The target is a bacterial YgiT-type zinc finger domain-containing protein, or possibly one domain of it. Its binding site spans a helical face and the neighbouring strands and loops.

Target sequence: MKCVICKTGQTHPGTTTVTLQRANTVVVIRDVPAEICENCGEHYLSEPTAKRVYADADETARRHVEVEIQRYAA

Starting minibinder, 90 residues: SDKDWIKENFALFINIPRLFEKTGDADEFIEELEEEAEELSDEAKEIVKSFISEIKEGIELFKNGDSEKAETKFQEAIFKFMSEARGVLS

Predicted complex (target, then binder):
Amino acid sequence: MKCVICKTGQTHPGTTTVTLQRANTVVVIRDVPAEICENCGEHYLSEPTAKRVYADADETARRHVEVEIQRYAA
Amino acid sequence: SDKDWIKENFALFINIPRLFEKTGDADEFIEELEEEAEELSDEAKEIVKSFISEIKEGIELFKNGDSEKAETKFQEAIFKFMSEARGVLS
């Protein structure tokens, strides 16, 4: 798709690292499938991917972990 | 359909905070999404409008110099949207 942030590049399939903060928890999720802008590097998650990512971050926060690094698991 | 519209625009929704933070202006993008959301069913429209309202609050916090509260507000808005949209998307 055309990147909405830089308005110049096209996005292509790739992977990215997503960092989320939920309450007092920071969750870093590596190897997340995303569309990546060829020009500015901004990532765009599909609905199924984001649903998984945000659910995992929410679960981590419920365990009262301050920082966790995960690898995305489809 | 409501599901198809949300899925097609989903990546754009969750990137609104980054758009604002990088460019300082998300108004045109938000207005377009608000206009398109009027075509949704009442349930989906309410979910989308609630999300946009919370994003606007985060933008206001950022403009008032409270960038940490703004980021927290943005993240909470996305978490809430993910929870509320589950019924529409399932």

At the start, binder helix 1 lies against target V4, I5 and the stretch from E42 to A50. Binder helix 4 covers the target helix from E47 to D58 and reaches target R22. All structures and binding effects described here are computed; none are measured. Each mutant is made from, and compared with, the baseline, meaning the best design so far. Mutations always refer to the binder.

Does M82R help or hurt?

Prediction: It hurts badly. Binder M82, on helix 4, rests against target A50, K51 and Y54. The arginine mutant cannot be placed reliably, so its contacts are unknown. A positive charge probably suits neither this largely nonpolar patch nor the nearby lysine.

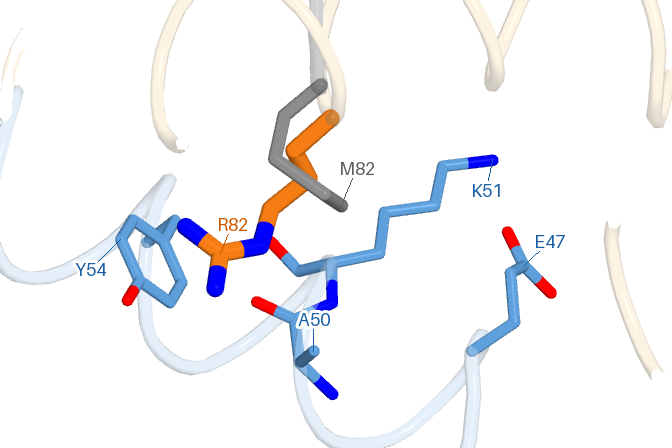
M82R overlaid on the baseline pose near target A50, K51 and Y54, with the old side chain gray, the new one orange and target residues blue. In every panel, a dashed line is a polar contact in that particular model; the description keeps to bonds found in a majority of the models.

Is the design a worse binder after M82I?

Prediction: No, it binds about the same. Isoleucine keeps target K51 and Y54 but misses A50, and binder F10 loses target S46. A shorter hydrophobic side chain seems tolerable here. The baseline keeps methionine.

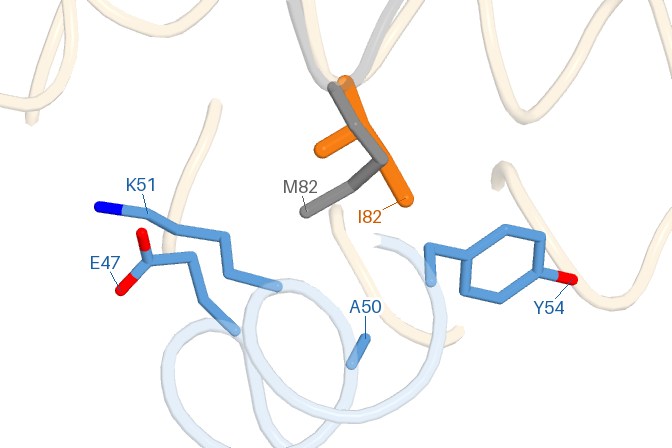
M82I beside target E47, A50, K51 and Y54.

Is binding preserved, improved or reduced following N15K?

Prediction: Preserved. Like asparagine, lysine at this helix 1 position touches target Y44 and hydrogen-bonds to the H43 backbone. It adds a salt bridge to target E42, but binder K22 loses its own, and binder I14 and E76 lose target L45 and R22, respectively. Gains and losses may cancel, and the mutation is not kept.

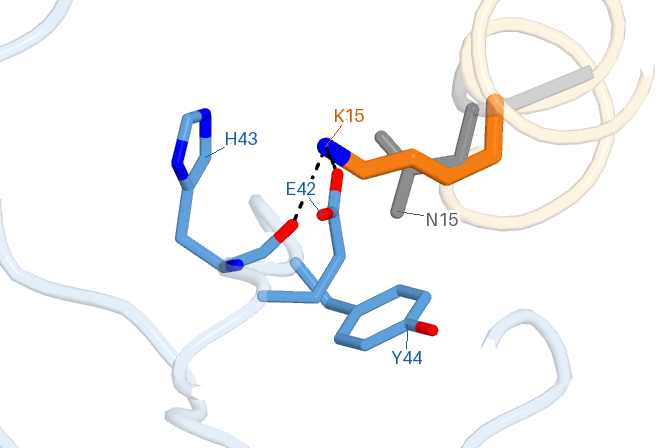
N15K with target E42, H43 and Y44.

Would you expect R18G to destabilise the complex?

Prediction: Yes, it is likely destabilised. Binder R18, on helix 1, lies against target I5 and forms a salt bridge with E42. Glycine only grazes I5 and cannot pair with the acid. Its flexibility may also weaken the helix.

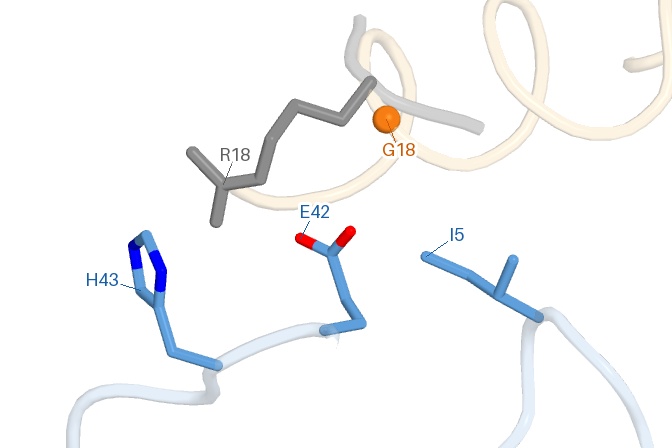
R18G near target I5, E42 and H43.

Is complex formation favoured or disfavoured by Q75R?

Prediction: Strongly disfavoured. Binder Q75, on helix 4, only brushes target L20, Q21 and Y54, yet the mutant has no dependable binding arrangement. Such light contacts do not explain so large an effect, though a bulky cation may fit poorly near target R22.

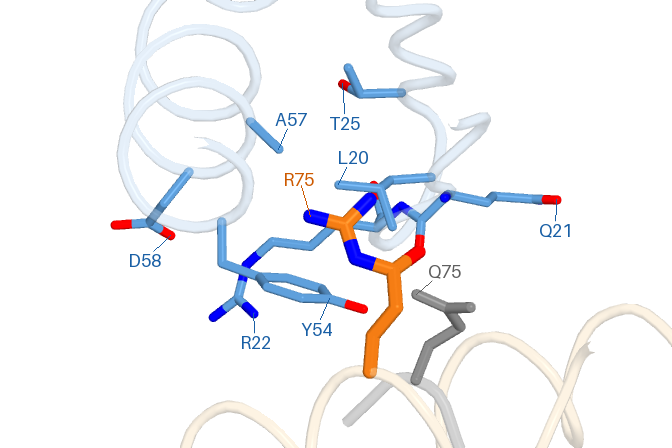
Q75R among target L20, Q21, R22 and Y54.

Does K3R/I6M/A85L help or hurt?

Prediction: Neither. Binder positions 3 and 6 on helix 1 and 85 on helix 4 make no lasting target contact before or after. Elsewhere, binder F79 gains target L20, while binder I14 and L89 lose target L45 and E47. The starting design remains the baseline.

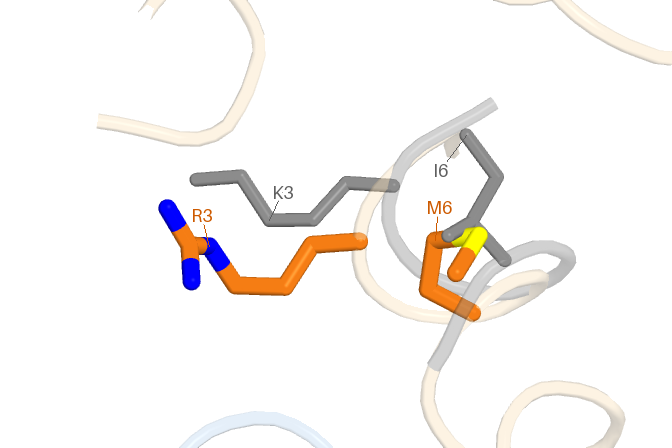
K3R and I6M, with no target residue close enough to draw.

Is the design a worse binder than the baseline after L19G?

Prediction: Yes, it binds worse. Binder L19, on helix 1, makes a hydrophobic contact with target I5, which glycine hardly reaches. Binder E28 and F29 pick up target K7, while binder E76 loses its salt bridge to target R22. Poorer cover for I5 or a looser helix could account for the decline.

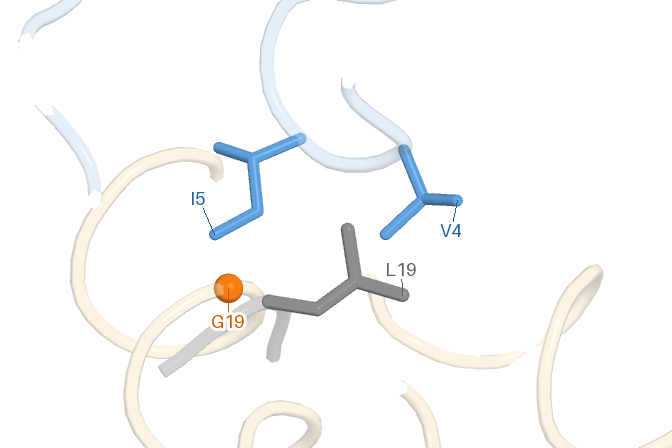
L19G next to target V4 and I5.

Is binding preserved, improved or reduced following R18Y/F79I?

Prediction: Greatly reduced. In the baseline, binder R18 pairs with target E42, and binder F79 on helix 4 spreads across target R22, Y54, A57 and D58. No trustworthy model of the mutant complex emerges. Losing the charge at 18, the ring at 79, or both could be responsible.

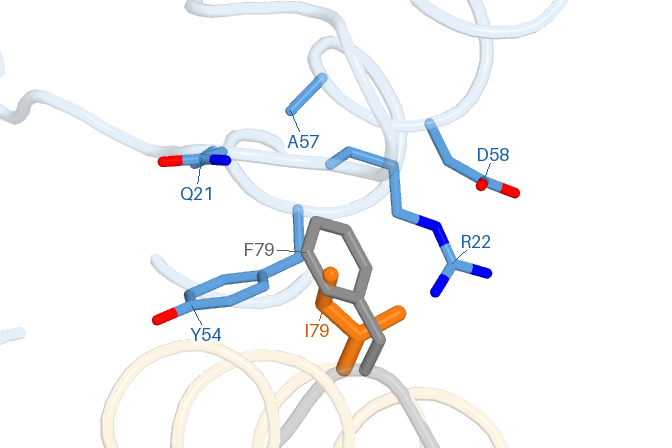
F79I overlaid on the baseline pose near target R22, Y54, A57 and D58.

Would you expect F10Y/N15Q/Q75M to destabilise the complex?

Prediction: Yes, stability likely falls. On helix 1, tyrosine at 10 keeps target E47 and A50 but loses S46. Glutamine at 15 retains target H43 and Y44 and adds a hydrogen bond to E42, while methionine at 75 skims only target Y54. Binder L12 gains target Y44, and binder I14 loses target L45. No single mutation can be blamed, but an extra hydrogen bond evidently does not guarantee a gain.

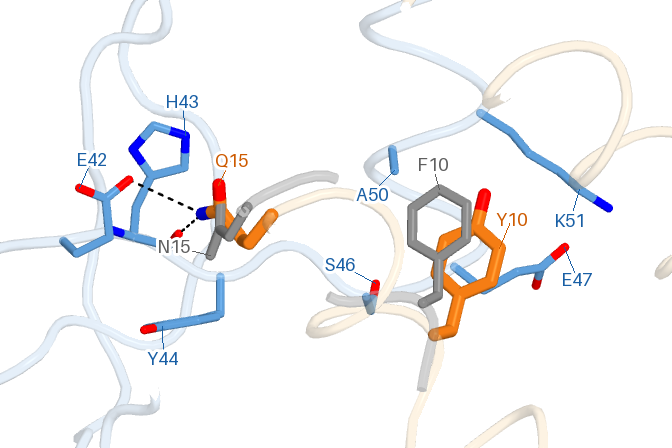
F10Y and N15Q with target E42, H43, Y44, S46, E47 and A50.

Is complex formation favoured or disfavoured by F79V?

Prediction: Disfavoured. Phenylalanine reaches target R22, Y54, A57 and D58, whereas valine reaches only Y54. The salt bridge from binder E76 to target R22 also goes, although binder L12 and N15 gain contacts. Valine appears too small to fill the space left by the ring.

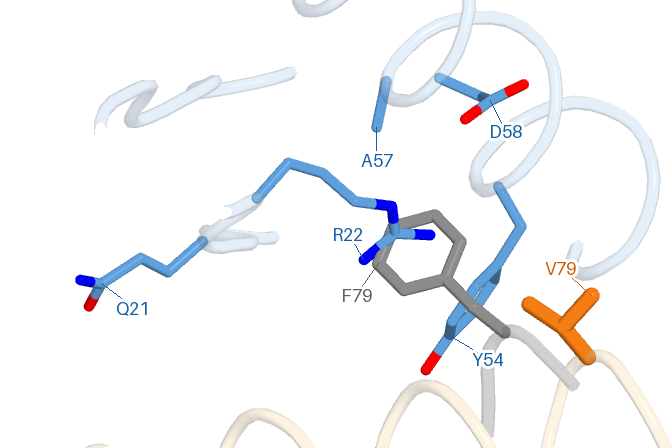
F79V facing target R22, Y54, A57 and D58.

Does K3R/F29E/A85L help or hurt?

Prediction: It helps, and this mutant becomes the baseline. Binder F29, on helix 2, scarcely meets target V4, whereas glutamate forms a salt bridge with target K7. Binder R3 and L85 still have no stable target contact and brought no gain alongside I6M, so F29E is the likeliest contributor, though it is not tested alone.

The wider interface shifts too. Binder R86 pairs with target D58, binder F79 gains target L20, and binder A11 trades target Y44 for M1. Binder I14 loosens from target L45, and binder N15 loses its hydrogen bond to target H43.

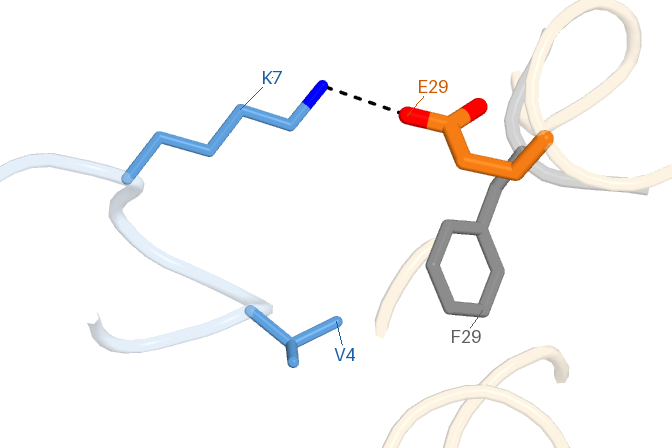
F29E near target V4 and K7.

Is the design a worse binder after L89M?

Prediction: No, it binds better, and the mutation is kept. At this helix 4 position, both leucine and methionine lean on target E47, so the contacts do not explain the gain. The longer, more flexible methionine may settle more comfortably against it.

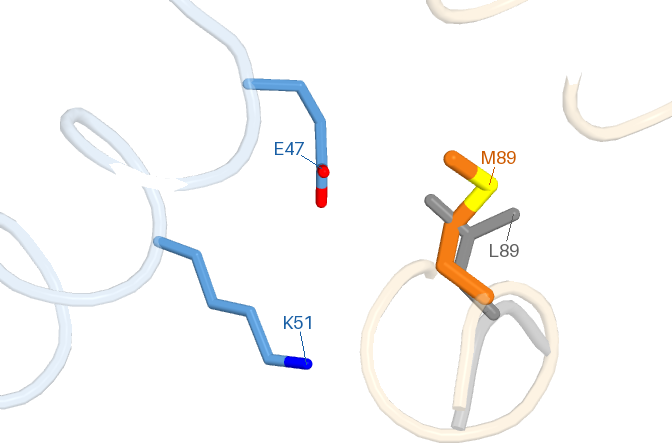
L89M beside target E47 and K51.

Is binding preserved, improved or reduced following I14H/Q75E?

Prediction: Improved, and both mutations join the baseline. Binder I14, on helix 1, only grazes target L45, while histidine sits against both L45 and Y54 and hydrogen-bonds to the tyrosine. Binder Q75 by now hydrogen-bonds to the backbone of target Q21; glutamate keeps that bond and packs more fully there. Binder R18 loses a hydrogen bond to target H43, and binder K22 loses packing against target E42. Either mutation, or both, could supply the gain.

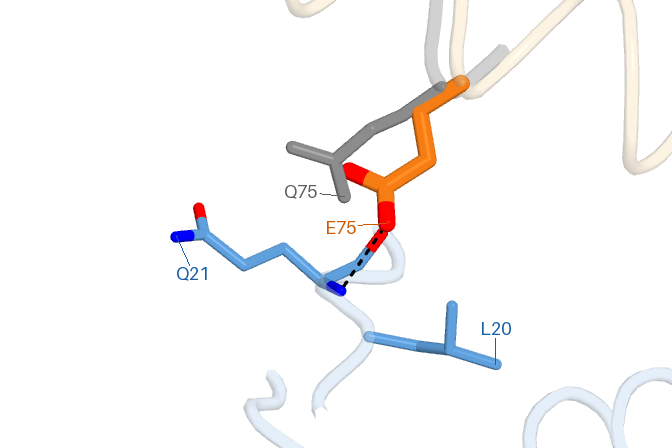
Q75E with target L20 and Q21.

Would you expect L12Y/H14W to destabilise the complex?

Prediction: Yes, likely severely. Tyrosine at 12, on helix 1, contacts target V4 more fully than leucine does. Tryptophan at 14 keeps target L45 and Y54 and adds H43, but gives up the hydrogen bond to Y54. Binder R86 also loses its salt bridge to target D58. Crowding by the larger rings or the lost polar contacts may outweigh the added packing, and the two mutations' effects cannot be separated.

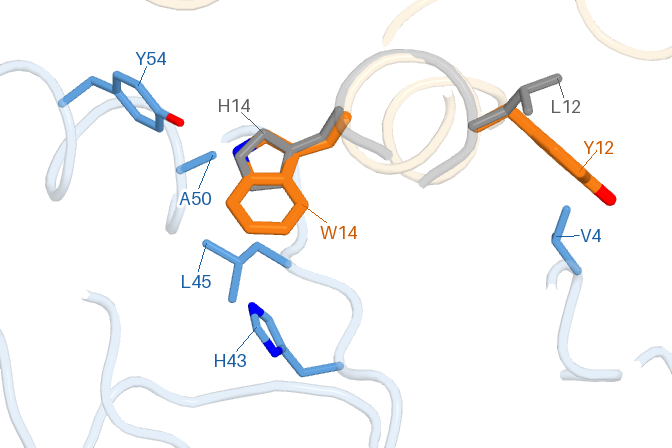
H14W and L12Y among target V4, H43, L45 and Y54.

Is complex formation favoured or disfavoured by F79D?

Prediction: Disfavoured. Aspartate forms a salt bridge with target R22 but surrenders the ring's packing across target L20, R22, Y54, A57 and D58. Binder H14 also loses target L45, and binder E75 loses target Q21. As with valine, a small side chain seems unable to replace broad aromatic contact, even with a matching charge.

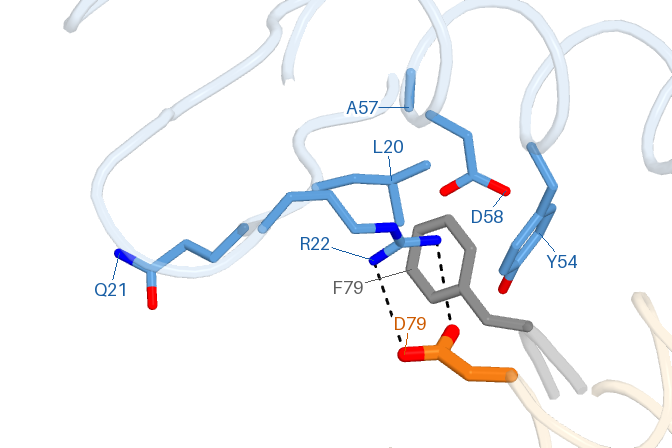
F79D near target L20, R22, Y54, A57 and D58.

Does M82I help or hurt on the current baseline?

Prediction: It helps, and is carried forward. Isoleucine now touches target A50, K51 and Y54, just as methionine does, while binder R86 loses its salt bridge to target D58. These contacts offer no clear reason for the gain. The same mutation is neutral in the starting design, where it misses A50, so the intervening mutations may change how it sits.

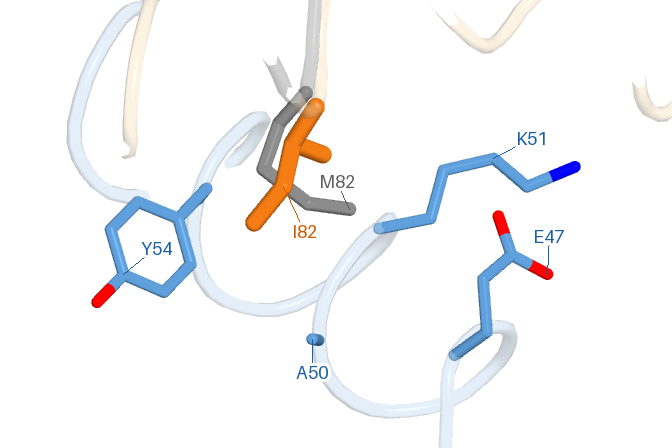
M82I with target E47, A50, K51 and Y54.

The best design overall carries K3R/I14H/F29E/Q75E/M82I/A85L/L89M. It is predicted to bind far better than the start, with a confidently modelled interface.

Final sequence: SDRDWIKENFALFHNIPRLFEKTGDADEEIEELEEEAEELSDEAKEIVKSFISEIKEGIELFKNGDSEKAETKFEEAIFKFISELRGVMS

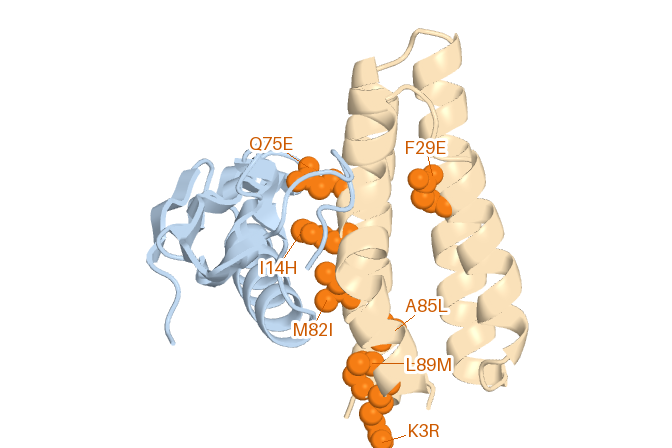
The whole final complex, with the target pale blue, the binder pale orange and side chains that differ from the start as orange spheres.

What does this target want from a binder?

The predictions favour hydrophobic cover from binder helix 4 over the target helix: I78 against target Y54, a broad phenylalanine ring at 79, isoleucine at 82 once the other mutations are present, and methionine at 89 against target E47. On binder helix 1, they favour leucine at 19 against target I5 and arginine at 18 reaching both I5 and E42. Binder F10 and N15 cover the target stretch from Y44 to A50.

Around that packing, the favoured designs place matching polar groups: binder H14 at target Y54, binder E75 at the backbone of target Q21, and binder E29 opposite target K7. Each arrives with other mutations, so its individual worth is less certain.

The predictions argue against arginine at binder 75 or 82, glycine at 18 or 19, small side chains at 79, and large aromatics at 12 and 14 together. They also suggest that a new salt bridge need not repay lost packing, and that a neutral mutation can be worth revisiting after the interface changes.